Substitutions in a minibinder against a bacterial SDR family oxidoreductase

The target is a bacterial SDR family NAD(P)-dependent oxidoreductase, possibly a single domain of it.

Target sequence: MSRLRGKIALVTGASRGIGRGIALRLAQEGAIIAVHYGKRRHEAEEVAHKIVQSGGEAFTIGADLSTLDGIHDLFAKSDEALRKRTGDNRFDILVNNAGIGQIVSLDS

Starting binder: QLSEQYREALRLARQRSGRTLVVFIVRRPNGRIRLPVIYDDEVIEIEVDEDAVRDPLPDDDDDDDDRPYRVLVALLDRLLR

Predicted complex (target, then binder):
Amino acid sequence: MSRLRGKIALVTGASRGIGRGIALRLAQEGAIIAVHYGKRRHEAEEVAHKIVQSGGEAFTIGADLSTLDGIHDLFAKSDEALRKRTGDNRFDILVNNAGIGQIVSLDS
Amino acid sequence: QLSEQYREALRLARQRSGRTLVVFIVRRPNGRIRLPVIYDDEVIEIEVDEDAVRDPLPDDDDDDDDRPYRVLVALLDRLLR
């Protein structure tokens, strides 16, 4: 169950709901998870703690994604955390659950 | 129909990894969740029932509960090598 070992996922809106489920599941597969939250810091910390308790790696990032400044803040905080953990700021997967921007329709 | 915030987030993500996979969560009126995955400008879509993406709660010990996540994981594994 380590199909994503060595991969890094930034999951927006990961404090509860579908984002939480995806974060937990990707972590079960060995991915390092950045657990993003808007306002629900304690819930996000609980998600990260659950991942760590299960032997995975996770950290939280708080940012307001309704503004461009908040988007830049998200990536700046991601850069800082990842450089401490891996030595650079690369990640592999972005899960856009918190609705960065508008809902994307792909009915083609 | 991509917002300015979304276009900026995608641009920033690609600067950090030229092959970053972007997963969206799209709620449909029929109660299904679509998980579009963008990779190399192609869109690969996984459709799951909303119930299947619920939080796999503490009493959940059945592998069938995470089948939609298993499909997502397999796709991500294949695309990221």

All structures and outcomes here are computed, and none has been tested by experiment.

1. Leu12Phe/Arg19Phe/Val23Ala ranks worse than the starting design, which remains the parent. In the parent, binder Leu12 rests on target Phe75, Arg19 grazes target Asp92, and Val23 lies against target Val95 while its backbone pairs with Leu94 and Asn96. Alanine may leave that strand pairing poorly supported, but the mutant cannot be placed reliably on the target, so the cause stays open.

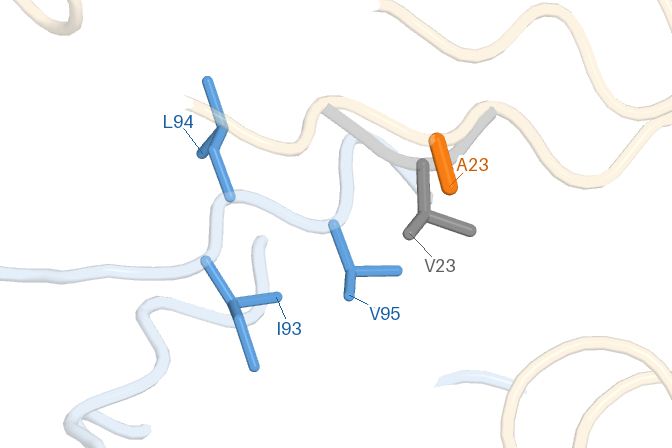
Val23Ala beside target Ile93, Leu94 and Val95, with the old side chain gray, the new one orange and target residues blue. Here and below, any dashes link polar atoms that lie close in one sampled model; the discussion ignores those that don't recur across predictions.

2. Ser3Thr/Asp55Gln leaves predicted affinity about the same and is not kept. Binder Ser3 hydrogen-bonds to the backbone of target Gly101, which threonine only brushes. Neutral Gln55 gives up the aspartate's salt bridge to target Arg20 and finds no lasting partner. Both loop contacts appear dispensable.

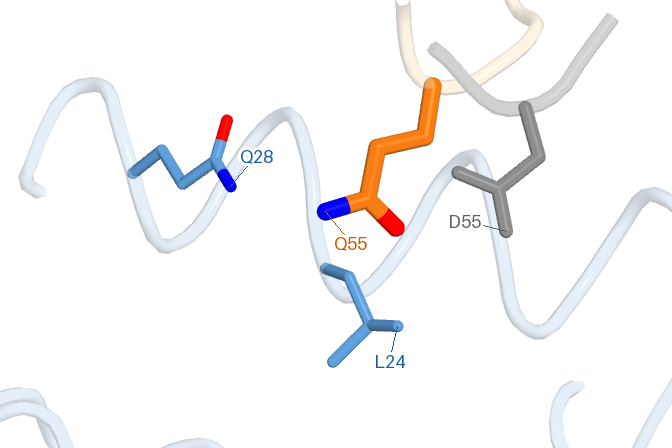
Asp55Gln near target Leu24 and Gln28, with the old binder laid onto the new pose.

3. Glu4Ser is predicted to be harmless but brings no gain, so the parent stands. Glutamate in the binder's first helix lies against target Leu68, and the shorter serine hardly reaches it. Binder Ser17 also loses its hydrogen bond to the backbone of target Phe91. Neither contact seems to count for much here.

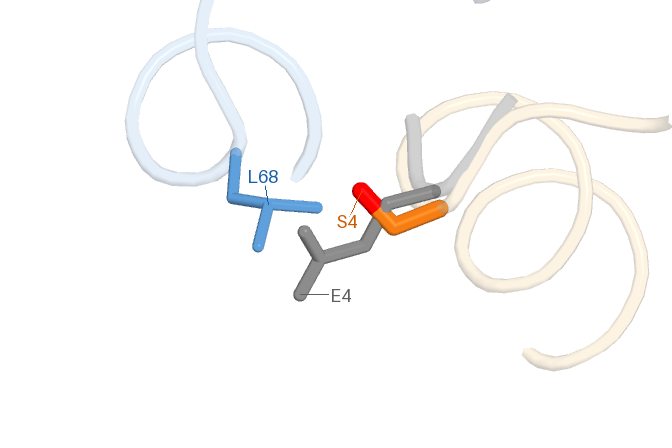
Glu4Ser next to target Leu68.

4. Arg16Ser/Thr20Pro/Arg28Gly ranks level with the parent and is set aside. Binder Arg16 leans on target Phe75 and forms a salt bridge with Asp79. Serine trades these for hydrogen bonds to the backbone of target Asn89 and Phe91. Pro20 settles against target Phe91, Asp92 and Ile93, closer to that stretch than threonine, while Gly28 drops a faint contact with target Leu106. Gains and losses may cancel.

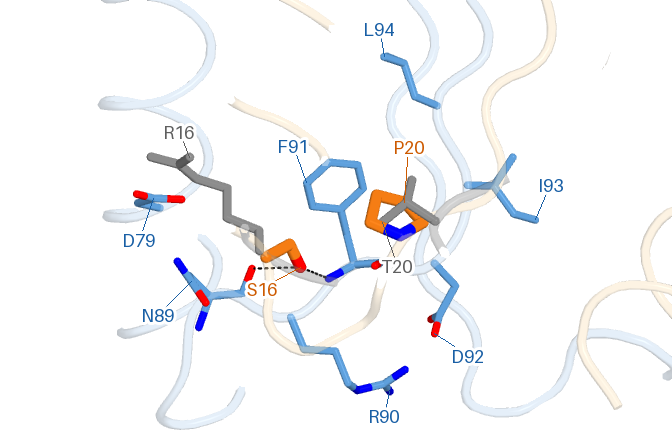
Arg16Ser and Thr20Pro with target Asp79 and the stretch from Asn89 to Leu94.

5. With Glu4Asp/Gln5Met/Arg28Phe, predicted affinity is essentially unchanged, and the parent is retained. Binder Met5 spreads over target Ser66, Thr67, Leu68 and Ile71, but its side chain cannot donate glutamine's hydrogen bond to the Ser66 backbone. Asp4 draws back from target Leu68, and Phe28 only skims target Leu106 and Asp107. The wider packing may just offset what is lost.

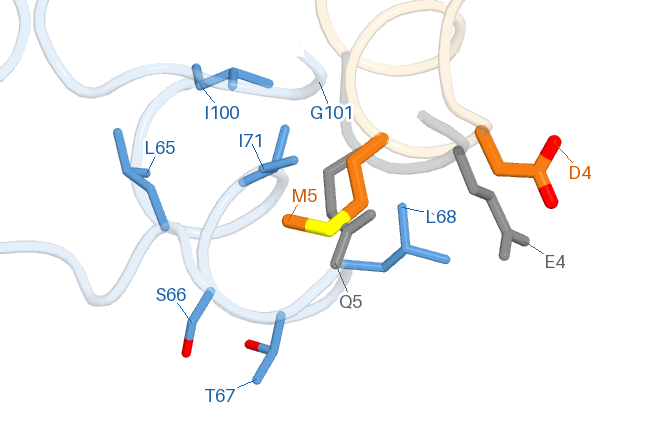
Gln5Met and Glu4Asp near target Ser66, Thr67, Leu68 and Ile71.

6. Ala9Met/Ser17Asn/Asp77Ala is predicted to bind more tightly and becomes the parent. Binder Ala9 touches target Phe75 and Ile100, whereas methionine lies against Ile71 and Phe75, a hydrophobic patch suited to its long, flexible side chain. Asn17 keeps the hydrogen bond to the target Phe91 backbone and adds one to Arg90. Ala77 touches target Arg3, as aspartate does. The new contacts at 9 and 17 are plausible contributors, though no substitution is tested alone.

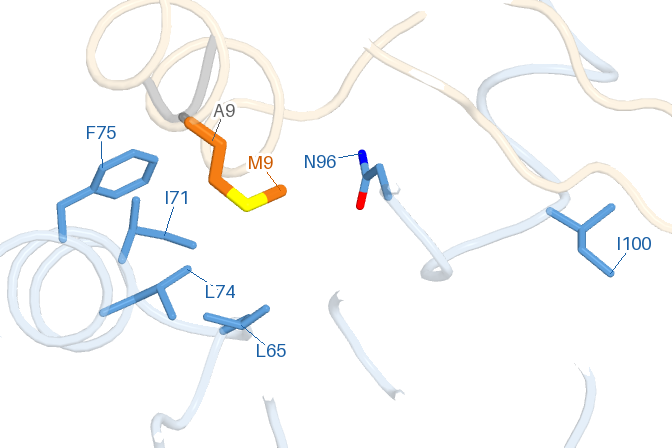
Ala9Met among target Ile71, Leu74, Phe75 and Ile100.

7. Ile25Arg lowers predicted affinity and is dropped. From the binder's first strand, isoleucine nestles among target Ile18, Ile22, Val95 and Asn97. Arginine loses all of this and barely reaches target Asn96 and Gln102. The largely nonpolar site probably needs a compact hydrophobic side chain and accommodates a long, charged one poorly.

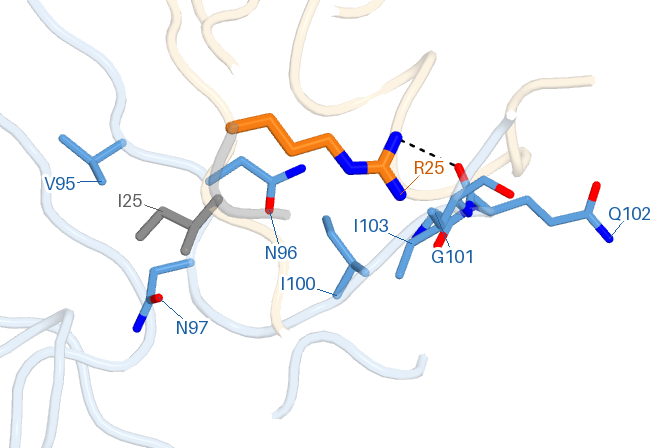
Ile25Arg near target Val95, Asn96, Asn97 and Gln102.

8. Leu12Phe/Arg67Met/Leu80Phe is expected to hurt, so the parent stays. Binder Phe12 extends from target Phe75 to Ile71 and His72, while nearby binder Glu8 loses its hydrogen bond to His72. Phe80 adds target Leu4 to its neighbors but lacks leucine's backbone hydrogen bond to target Lys7. Met67 loses touch with target Arg25. The rings may gain packing at the expense of polar contacts, although their effects cannot be separated.

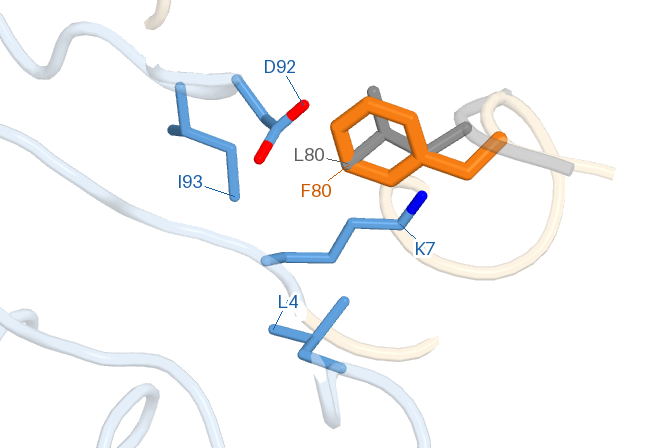
Leu80Phe beside target Leu4, Lys7, Asp92 and Ile93.

9. Leu12Glu/Val22Arg is predicted to bind more weakly and is discarded. Binder Glu12 still meets target Phe75, but puts a charged side chain against the ring, and binder Met9 and Ala13 lose contact with it. Arg22 abandons valine's packing on target Leu94 and only grazes Asn96. Both substitutions bring charge to hydrophobic contacts, and either could explain the decline.

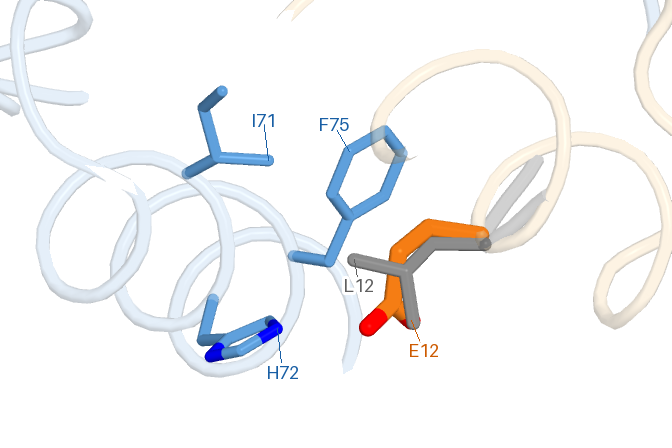
Leu12Glu facing target Ile71, His72 and Phe75.

10. Arg27Val makes little difference to the ranking and is not carried forward. Both arginine and valine at this binder strand position merely brush target Ile18, so there seems to be little to lose or gain in this parent.

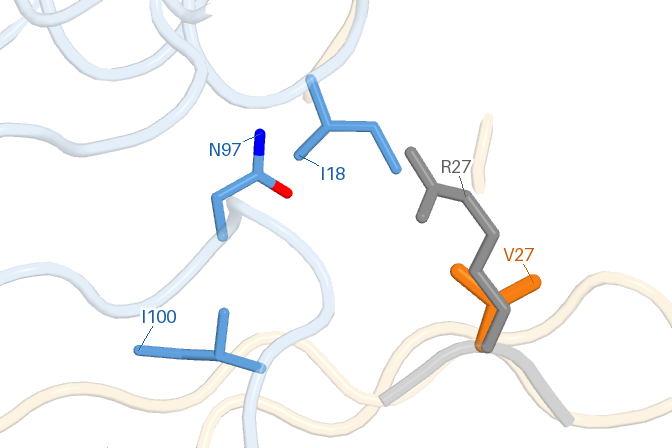
Arg27Val near target Ile18, Asn97 and Ile100.

11. Predicted affinity is lower for Glu4Phe/Asn17Arg, and the parent is kept. Binder Phe4 lies on target Leu68, as glutamate does. Arg17 forms a salt bridge with target Asp92 but forfeits asparagine's hydrogen bonds to target Arg90 and the Phe91 backbone. A short polar residue may fit this loop better, though a cost from Phe4 cannot be excluded.

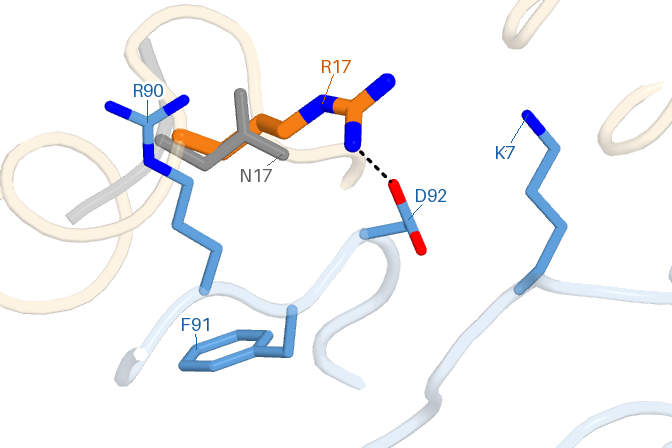
Asn17Arg with target Lys7, Arg90, Phe91 and Asp92.

12. Gln5Arg/Thr20Val ranks better and is the new parent. Binder Arg5 replaces glutamine's hydrogen bond to the target Ser66 backbone with one to the Leu65 backbone, and extends its packing to Thr67, Leu68 and Ile100. It thus offers both the reach of the earlier methionine and a hydrogen-bond donor. Val20 stays against target Phe91, Asp92 and Ile93, though without threonine's hydrogen bond to the Phe91 backbone. Either substitution could be responsible.

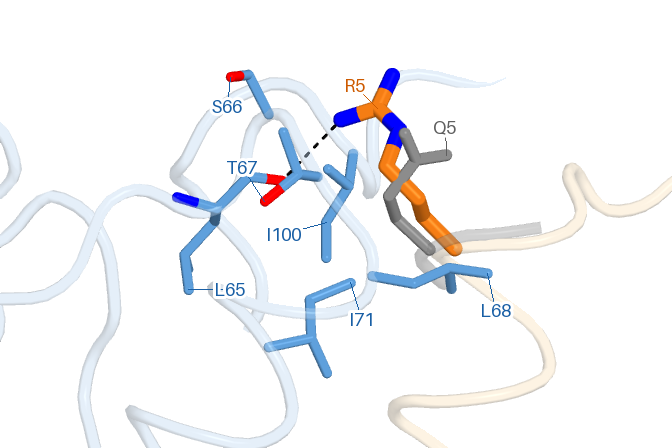
Gln5Arg among target Leu65, Ser66, Thr67, Leu68, Ile71 and Ile100.

13. Val73Glu is predicted to be very harmful and is rejected. In the binder's second helix, valine sits against target Arg3, Arg25 and Glu29. Glutamate gains a salt bridge to Arg25, but loses Arg3 and brings its negative charge close to Glu29. Repulsion, together with the cost of shielding a carboxylate from water, probably outweighs the new ion pair.

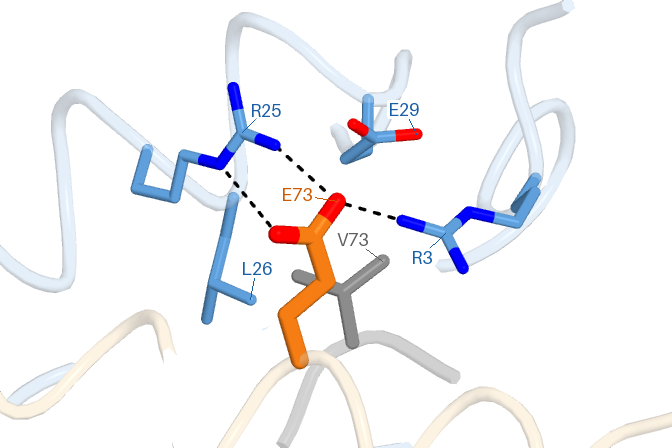
Val73Glu with target Arg3, Arg25, Leu26 and Glu29.

14. Val20Leu ranks worse, so valine stays. Binder Leu20 keeps target Phe91, Asp92 and Ile93 as neighbors and adds Leu94, while binder Pro36 gains contact with target Leu106. These contacts do not explain the decline. Leucine may simply be too bulky for the loop leading into the paired strand.

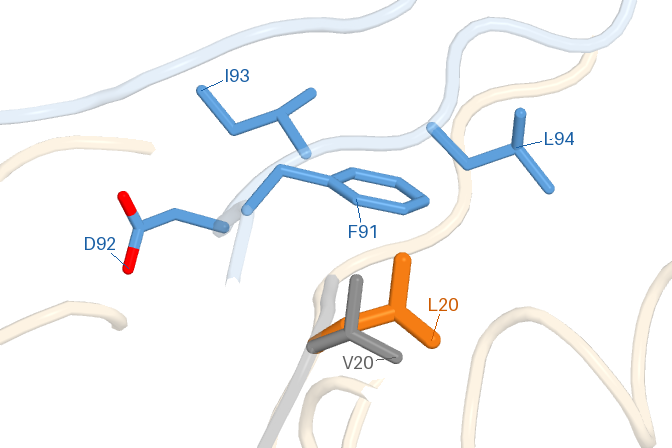
Val20Leu against target Phe91, Asp92, Ile93 and Leu94.

15. Arg67Glu raises predicted affinity and becomes the parent. Binder Arg67 pairs with target Glu29 but sits close to the like charge of Arg25. Glutamate turns that repulsion into a salt bridge with Arg25. Unlike Glu73, it shows no close approach to Glu29, which may explain their opposite outcomes. Elsewhere, binder Ile25 gains a backbone hydrogen bond with target Asn96, and binder Arg27 gains a hydrogen bond to target Asn97.

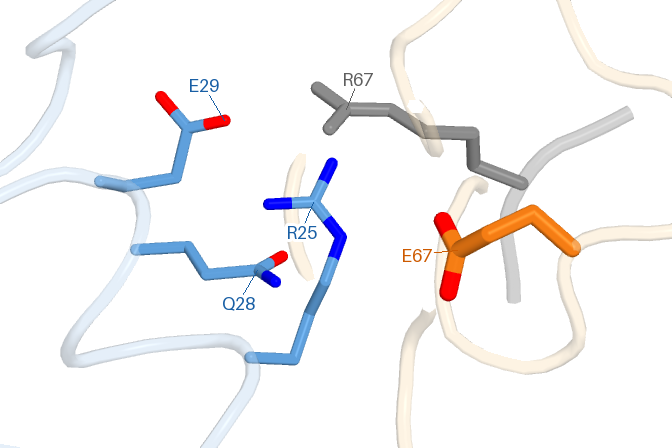
Arg67Glu near target Arg25, Gln28 and Glu29.

16. Val23Ile/Val26Gln is predicted to weaken binding and is not adopted. Binder Ile23 preserves the backbone pairing with target Leu94 and Asn96 and the packing on Val95. Polar Gln26 loses valine's contact with target Ile103, and the hydrogen bond from binder Arg27 to target Asn97 disappears. This points toward position 26, without clearing the larger isoleucine.

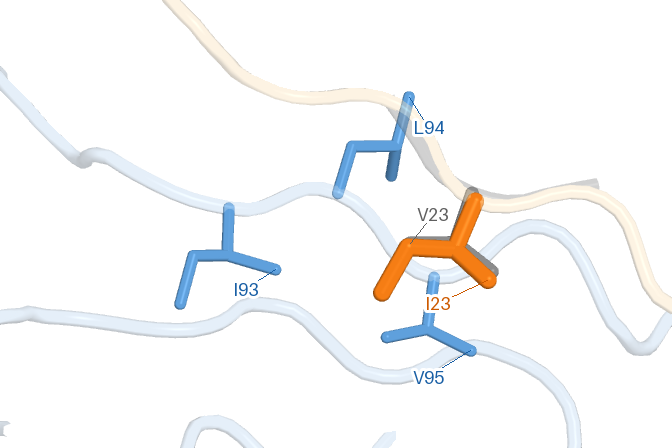
Val23Ile alongside target Ile93, Leu94 and Val95.

The best design is mutant 15, carrying Gln5Arg/Ala9Met/Ser17Asn/Thr20Val/Arg67Glu/Asp77Ala. It ranks far better than the start, and its interface is predicted with confidence.

Final binder: QLSERYREMLRLARQRNGRVLVVFIVRRPNGRIRLPVIYDDEVIEIEVDEDAVRDPLPDDDDDDDDEPYRVLVALLARLLR

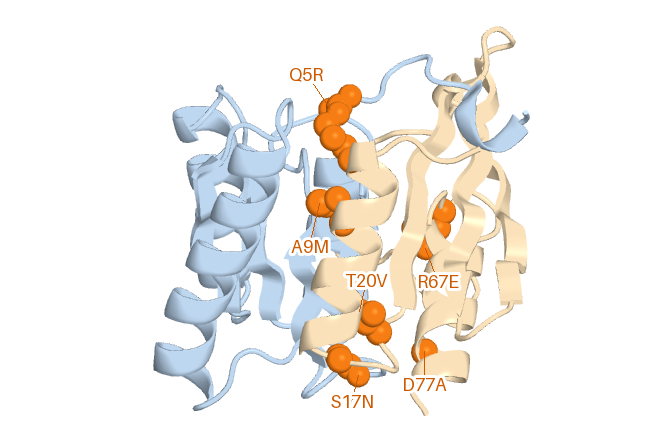
The final complex, with the target pale blue, the binder pale orange and side chains that differ from the start as orange spheres.

Against this target, the predictions favor a binder strand that pairs its backbone with target Asp92 through Asn96 and carries compact hydrophobic side chains. Binder Val22, Val23, Ile25 and Val26 fill that role, with the clearest evidence for Ile25. The first helix covers target Ile71 and Phe75 with nonpolar Met9 and Leu12, and its Arg5 combines packing with a hydrogen bond to the target backbone. In the connecting loop, short polar Asn17 and small Val20 are preferred, although the gains at 5, 9, 17 and 20 all come from combined substitutions. Around target Arg25 and Glu29, the models favor an acid at binder position 67 and nonpolar valine at 73. Binder positions 3, 4, 16, 27, 28 and 55 appear tolerant in the parents where they are varied.

The predictions argue against an acid at binder position 73 above all, and also against arginine at 25 and leucine at 20. Less certainly, they disfavor charged or polar residues at 12, 22 and 26, phenylalanine at 12 or 80, and arginine at 17. Added packing or a new salt bridge is not by itself enough to raise predicted affinity.